The starting design is a 94-residue helical minibinder that lays its third and fourth helices against a response regulatory domain-containing protein from Sphingobacteriaceae. Its structures and binding outcomes are all in silico predictions, with nothing measured.

Target sequence: MQKISILAVGTNEKIMATILRLINQNPQWQGDIALSSETARALLLSANYNLILLGSGSDESKIRLILKDLGQNIPVVLHYGGGSGLLLCEINEALKPSSI

Starting binder sequence: QRIRRRDRRIILRFERRFPEAFRRLMERLREEIRERRRRGLEGEEEEYEIFALLDDQVKELFKGESEEDVQEAFRFLKALARNFKFFKEWFRRQ

This is the structural model for those sequences.
């Protein structure tokens, strides 16, 4: 069974730890967190991700520029709230085929 | 400040389809915003904490409902979270 690999980027350490815990509770997901754009770039160079999750207040423009520089076409989703239901909704919406 | 147009449609549809759940979730949002303002606990983590509580409440209110209805409830919560600054201002005036 192949897991969905998620990179979560944000600057609030407590929020990001909670997000990682929620990701890892889902048996279909696995995750890494990056507390800075520099760490995000390093992880994108060393691993493959299906989705980037951005916490409120992160630098979306900088992350999209990093993806462009690396030639990677990974969906970027803004995460606005807490809880496993919201996270599932956000991730499922981002991974749906364009027909929806 | 106004609610995004797409999010307004999501919110109004949820109210029409699930009026009691809508009322309870909006009441909870108002209570949590006011309580944190009263205690001086507003901040970066405020939104995340509030929506973790609303997430749990949706799970309780929609236990046993269809997947489509549960998904609509979480899309409603996402629309609220995306517009959290609007609701903080709205509930301040009341």
């Amino acid at each position: 069974m192949q897991k969905i690999s998620i990179l979560a980027v944000g600057t609030n350490e407590k929020i990001m730890a909670t997000i990682l815990r929620l990701i890892n509770q889902n048996p279909q997901w696995q995750g890494d967190i990056a507390l800075s754009s520099e760490t995000a770039r390093a992880l994108l160079l060393s691993a493959n991700y299906n989705l980037i999750l951005l916490g409120s207040g992160s630098d979306e423009s900088k992350i999209r520029l990093i993806l462009k520089d690396l030639g990677q076409n990974i969906p970027v989703v803004l995460h606005y709230g807490g809880g496993s239901g919201l996270l599932l909704c956000e991730i499922n919406e981002a991974l749906k085929p364009s027909s929806i | 400040q106004r609610i995004r147009r797409r999010d307004r449609r999501i919110i109004l549809r949820f109210e029409r389809r699930f009026p009691e759940a809508f009322r309870r979730l909006m009441e909870r949002l108002r209570e949590e915003i006011r309580e944190r303002r009263r205690r001086g606990l507003e901040g970066e983590e405020e939104e995340y904490e509030i929506f973790a509580l609303l997430d749990d409440q949706v799970k309780e209110l929609f236990k046993g409902e269809s997947e489509e209805d549960v998904q609509e409830a979480f899309r409603f919560l996402k629309a609220l979270a995306r517009n959290f600054k609007f609701f903080k201002e709205w509930f301040r005036r009341q």

The site centres on a glycine-rich target loop, Y80 to G83, which runs into a helix beginning with S84, G85 and L86. On the binder's third helix, E44 and E45 hydrogen bond to target N12, and Y48 lies between the target's I15, T18 and I19 on one side and H79 and the loop on the other. Binder F51 and A52 cover the loop, D55 hydrogen bonds to the backbone of target G85 and L86, and K59 reaches target S84.

From the fourth helix, F74 and L77 meet target L86, R75 forms a salt bridge with target E93, K78 rests against target E90, and A81 and R82 sit on target Y80. Each candidate carries edits to the binder and is compared with the parent, the best design up to that point.

The first candidate combines D55N and F74L, and predicted affinity decreases sharply. The model cannot place this binder reliably, so there are no new contacts to inspect. In the parent, D55 sits at the amino end of a target helix, where exposed backbone NH groups suit a carboxylate, and F74 covers target G85, L86 and C89. Asparagine removes the charge and leucine shrinks the cover; either could be responsible.

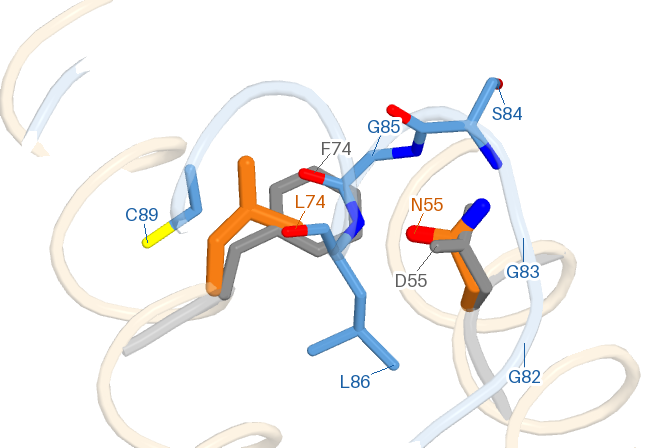
D55N and F74L are laid onto the parent's pose near target G85, L86 and C89, with old side chains in gray, new ones in orange and target residues in blue. In every panel, a dashed line is a polar contact in that particular model; the text follows the consensus of the predictions, so the two can differ.

E47Q with D55E is expected to reduce affinity. Binder Q47 gains a hydrogen bond to the backbone of target Y80, and E55 keeps the backbone bonds to target G85 and L86 while adding one to G83. However, binder K59 loses its bond to target S84. The longer acid may shift the local fit, though the two edits cannot be separated.

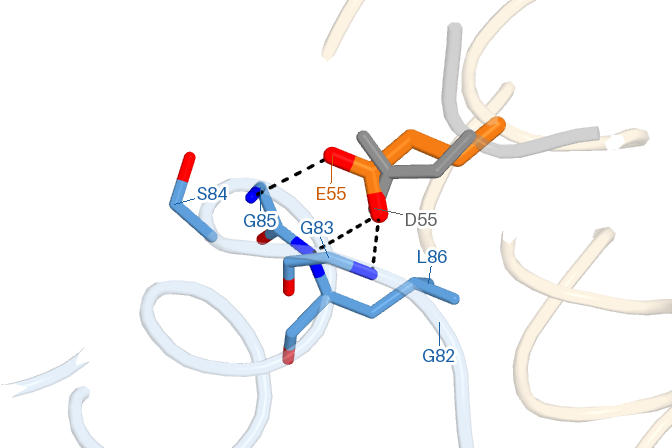
D55E is shown beside target G82 through L86.

Pairing R75K with A81L is predicted to be neutral. Binder K75 gives up the salt bridge to target E93, L81 rests on target G81 instead of Y80, and binder R82 also leaves Y80. Meanwhile, binder K78 gains a salt bridge to target E90 and a hydrogen bond to the backbone of target L78. These gains may offset the losses, and the parent stays.

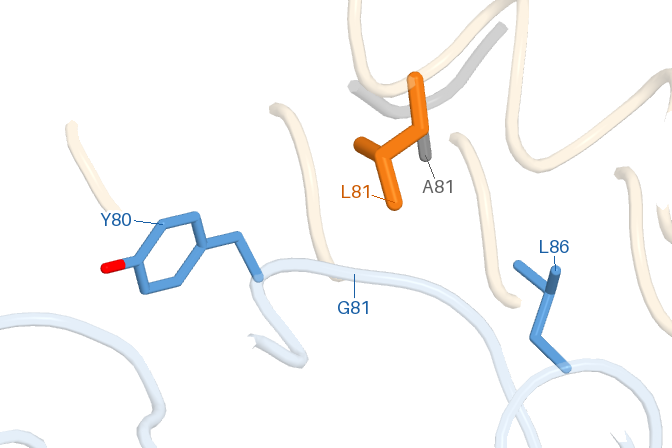
A81L is shown with target Y80, G81 and L86.

With R75S alone, the modelled interaction gets weaker. The salt bridge to target E93 disappears, and the short serine only grazes target C89. The previous candidate lost the same bridge without a net cost, but it kept a positive charge here and gained contacts elsewhere. The bridge therefore looks useful in this parent, though replaceable.

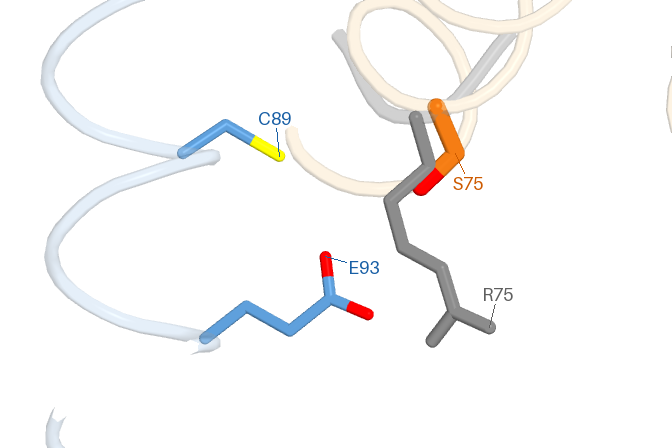
R75S is shown near target C89 and E93.

E47Y together with L77Y is predicted to be harmful. Binder Y47 hydrogen bonds to the backbone of target Y80, which the glutamate hardly reached, and Y77 stays on target L86 while bonding to the backbone of target G82. These added contacts do not explain the decline, a reminder that more hydrogen bonds need not make a better design.

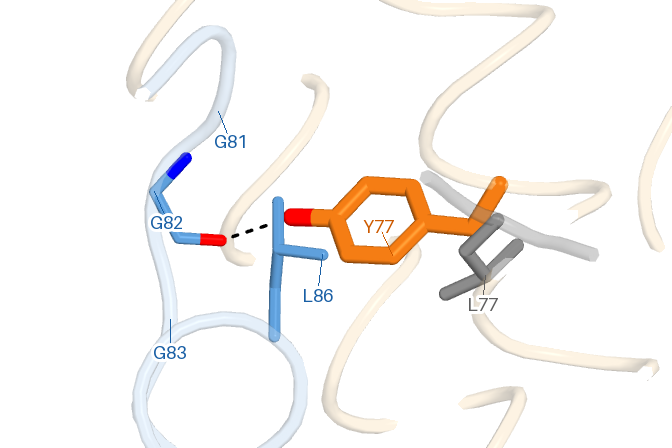
L77Y is shown with target G81, G82, G83 and L86.

Next come R4Y and D55M, which are predicted to be strongly deleterious. No dependable pose emerges. Binder R4, in a loop, only brushes target Y80 in the parent, so suspicion falls mainly on position 55, where methionine is a poor substitute for a carboxylate as a hydrogen bond acceptor.

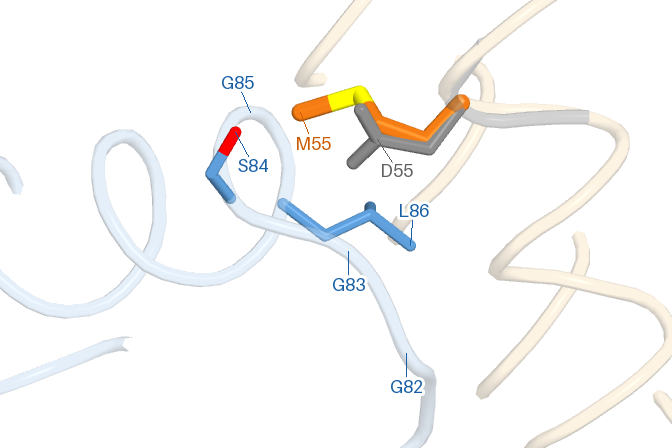
D55M is laid onto the parent's pose beside target G82 through L86.

D55L is tried on its own, and predicted affinity falls steeply. Again the binder has no well-defined placement, and this time a single edit is enough. Leucine is close to aspartate in size but cannot accept hydrogen bonds from the backbone of target G85 and L86. The likely lesson is that this helix end needs a polar cap, and that covering it with hydrocarbon is costly.

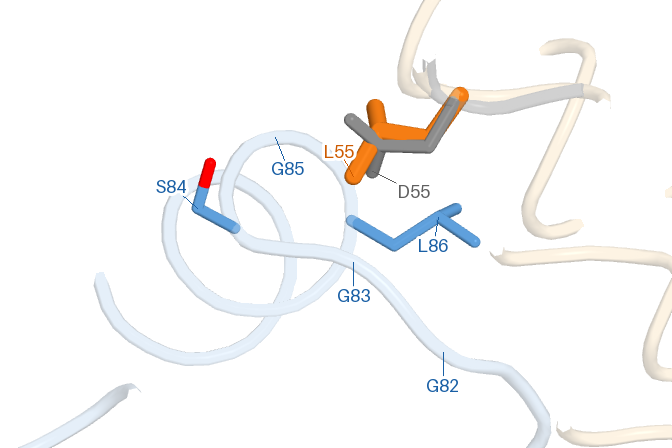
D55L is overlaid on the parent's pose next to target G83, S84, G85 and L86.

K78R and R82K swap two basic residues, and predicted affinity increases. Where lysine simply lay against target E90, binder R78 forms a salt bridge with it, hydrogen bonds to the backbone of target L78 and packs against target Y80. A broad guanidinium group is well suited to serving several partners at once. Binder K82 keeps the contact with Y80, and binder E47 picks up a bond to the backbone of target G81. The contacts point to R78 as the main contributor, although it is not tested alone. Both edits are carried forward.

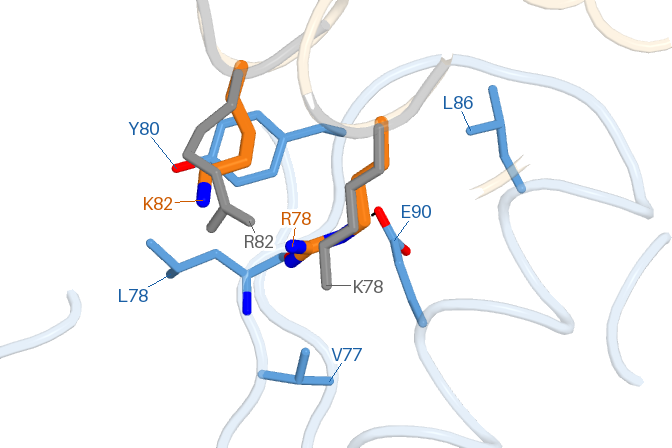
K78R and R82K are shown with target L78, Y80, L86 and E90.

On this new parent, A52M with Q71T is expected to enhance affinity. Binder A52 had only marginal contact with the loop, whereas M52 reaches T18 and L22 on the target helix as well as target G82. A flexible, nonpolar side chain plausibly fills space that alanine left empty. Binder T71 gives up the glutamine's hydrogen bond to target E93, while R78 gains contact with target L86 and F51 loses it. Credit cannot be assigned to one edit, and the pair passes into the parent.

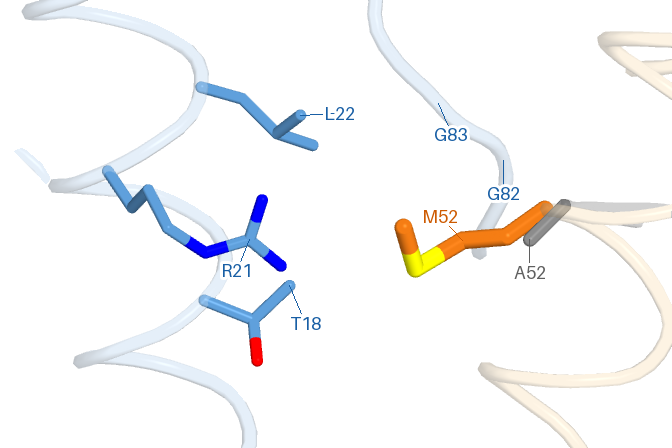
A52M is shown with target T18, R21, L22, G82 and G83.

R93S is predicted to be harmless, with no gain either. Neither side chain at this binder position makes a lasting contact with the target. Elsewhere, binder L77 takes over from F74 against target L86, with no apparent consequence. The edit is not kept.

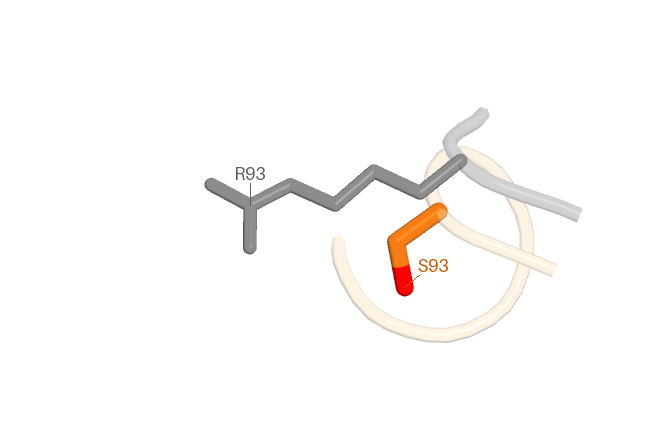
R93S is shown with no target residue close enough to draw.

The single edit F51G is predicted to be beneficial. The phenylalanine lay on target G81, and glycine scarcely touches the loop at G82 and G83. Its neighbours adjust: binder D55 now packs against target G82 and binder A81 against target G81, while Y48 loses its packing on G82. Glycine usually destabilizes a helix, but removing the ring may let the binder settle more closely around the loop. This candidate becomes the parent.

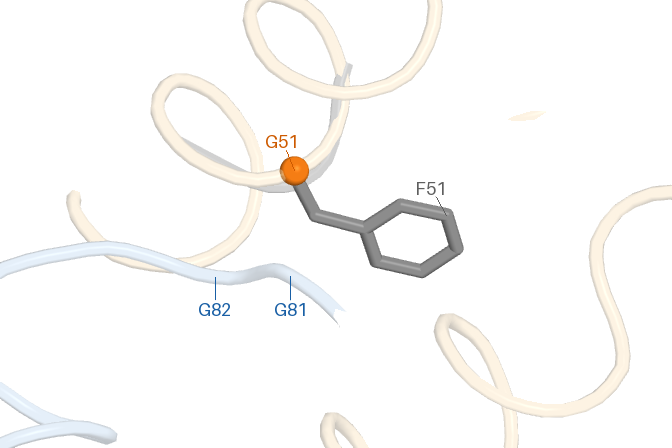
F51G is shown beside target G81 and G82.

When D55E is combined with F74R, the modelled interaction gets much weaker. Binder E55 preserves the backbone bonds to target G83, G85 and L86 but no longer packs on G82. Binder R74 still reaches target G85 and C89, yet loses L86 and puts a charge on a largely nonpolar patch. Both edits may contribute, and glutamate at 55 has now appeared in two candidates with lower predicted affinity.

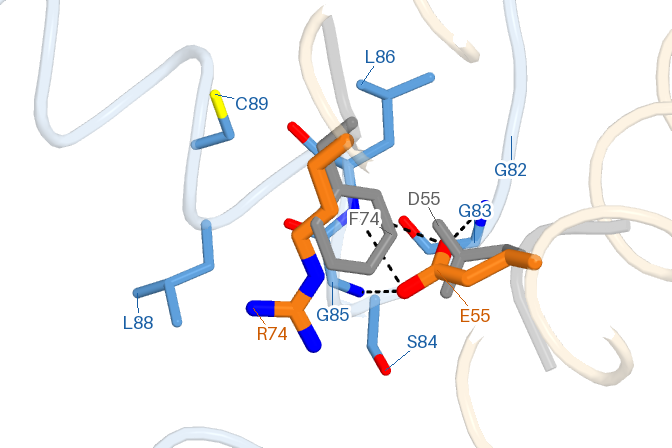
D55E and F74R are shown with target G83, G85, L86 and C89.

K59Y with K82E is expected to reduce affinity substantially. Binder Y59 trades the hydrogen bond to target S84 for packing on G85. Binder E82 remains on target Y80, but R78 loses that ring, and binder D55 and A81 lose packing on target G82 and G81. The lost bond could matter, as could bringing an acid to the helix that faces target E90.

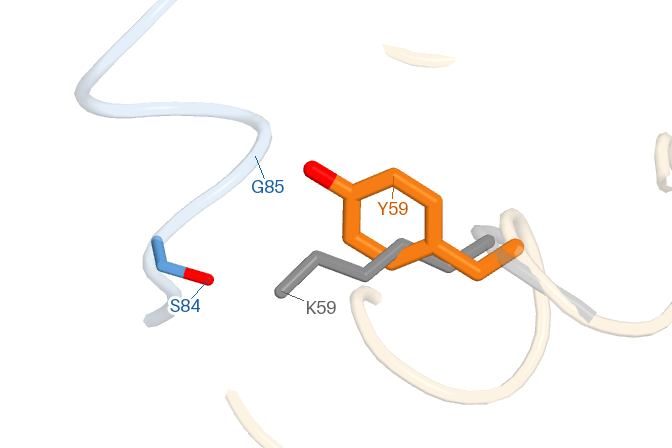
K59Y is shown next to target S84 and G85.

Predicted affinity decreases markedly with E45R and R75L. Binder E45 lay against target K14, so arginine replaces a complementary charge with a like one. Binder E44 also loses its hydrogen bond to target S56, and M52 comes off target T18. L75 makes no stable contact, but R75 was only skimming target E93 in this parent, which makes repulsion at position 45 the more likely cause.

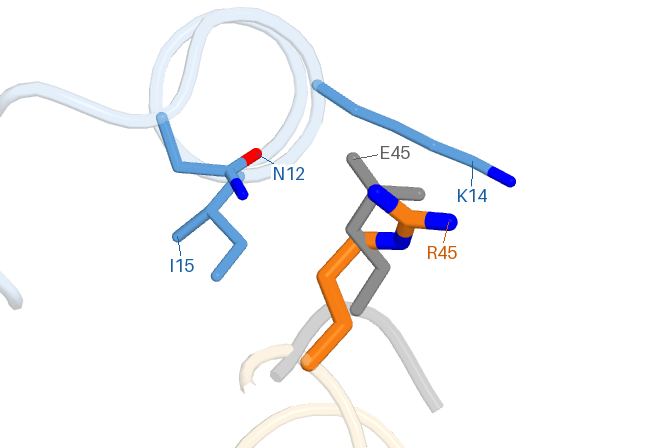
E45R is shown with target N12, K14 and I15.

E45N alongside K82F is predicted to be very harmful. Binder N45 leaves target K14 for a hydrogen bond to N12 and packing on I15, while F82 spreads across target L78 and Y80. Binder Y48 rearranges, losing target T18 and gaining S56, and E44 loses its own bond to S56. Both substitutions tried at 45 remove the acid, which suggests that it matters, though each comes with a second edit.

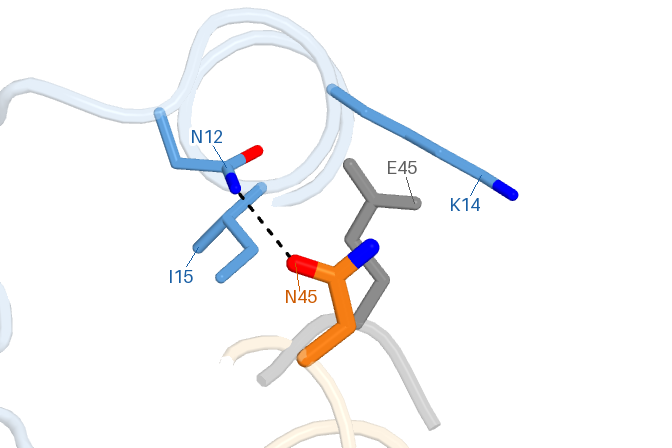
E45N is shown near target N12, K14 and I15.

For M52Q with D55L, the modelled interaction is far weaker. The complex has no trustworthy pose. Glutamine puts a polar group where methionine met target T18, but D55L alone had the same effect on an earlier parent, so little can be learned about position 52.

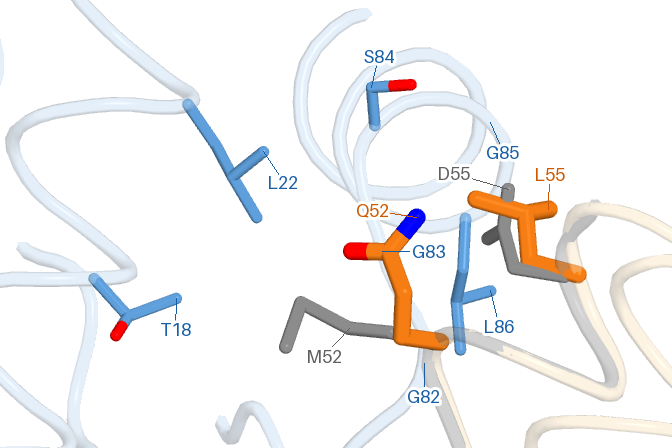
D55L and M52Q are laid onto the parent's pose with target T18, L22 and G82 through L86.

A81R is predicted to be deleterious. The arginine keeps alanine's contacts with target Y80 and G81 and adds a hydrogen bond to the Y80 backbone, so the contacts offer no clear explanation. Leucine was tolerated here in an earlier pair of edits, so the cost may lie in confining a long, charged side chain rather than in size alone.

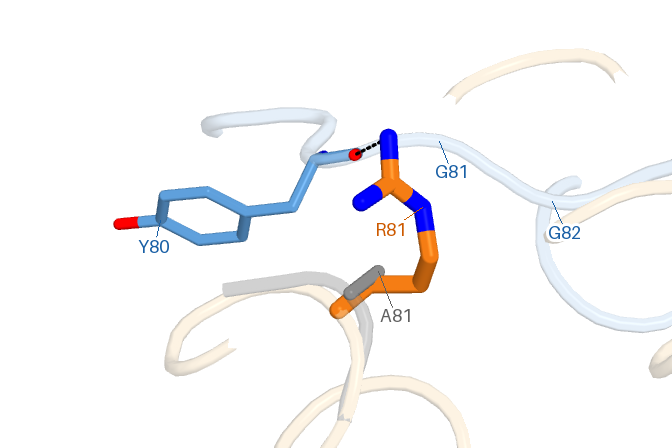
A81R is shown against target Y80, G81 and G82.

E44M and F74L together are expected to reduce affinity greatly. Binder M44 loses the hydrogen bonds to target N12 and S56 and finds no steady partner. Binder L74 retains only target G85, letting go of L86 and C89, and binder Y48 and M52 both come off target T18. Two separate parts of the interface are eroded, and their shares of the loss are unknown.

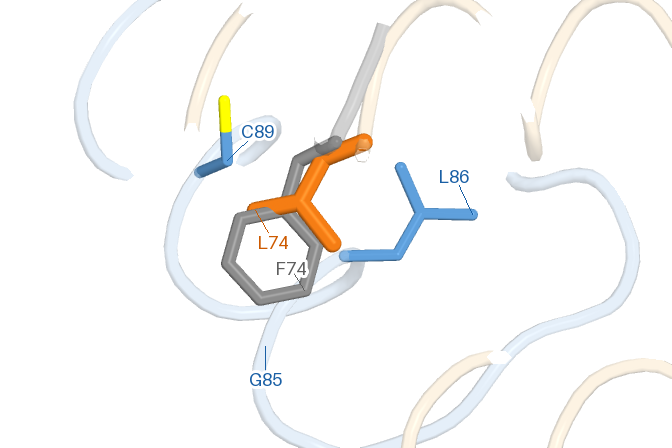
F74L is shown with target G85, L86 and C89.

The best design overall is the F51G candidate, which also carries A52M, Q71T, K78R and R82K. Its interface is modelled with confidence, and its predicted affinity is far higher than that of the starting design.

Final binder sequence: QRIRRRDRRIILRFERRFPEAFRRLMERLREEIRERRRRGLEGEEEEYEIGMLLDDQVKELFKGESEEDVTEAFRFLRALAKNFKFFKEWFRRQ

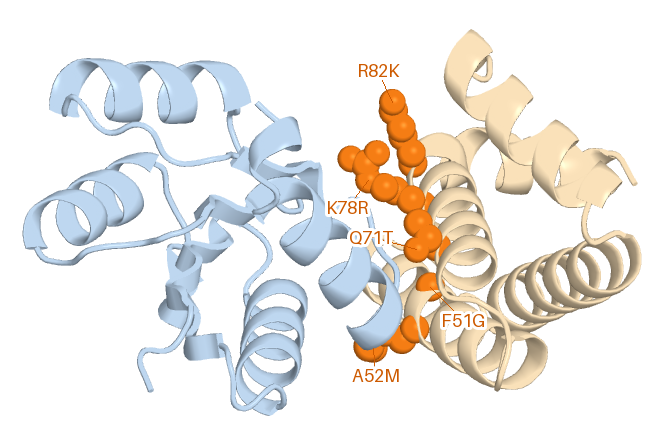
The final complex shows the target in pale blue and the binder in pale orange, with side chains that differ from the start as orange spheres.

The predictions favor, above all, an aspartate at binder position 55, capping the target backbone at G83, G85 and L86. Nonpolar replacements leave no reliable pose, and neither asparagine nor glutamate fares well in the pairs tried. Around that cap they favor glycine over phenylalanine at 51, methionine at 52 toward target T18, and alanine over arginine at 81. Binder Y48 is never edited, but remains broadly packed between the target helix and loop.

On the fourth helix, the preferred design has phenylalanine at 74 over target G85, L86 and C89, arginine at 78 linking target L78, Y80 and E90, and lysine at 82 on Y80. On the third, it has acids at 44 and 45 facing target N12, S56 and K14, and lysine at 59 for target S84. Most of these preferences come from paired edits and are correspondingly less certain. The predictions argue against hydrocarbon at the cap, positive charge beside target K14, and a smaller or charged residue at 74, and they give no support to lengthening side chains around the glycine loop just to add hydrogen bonds.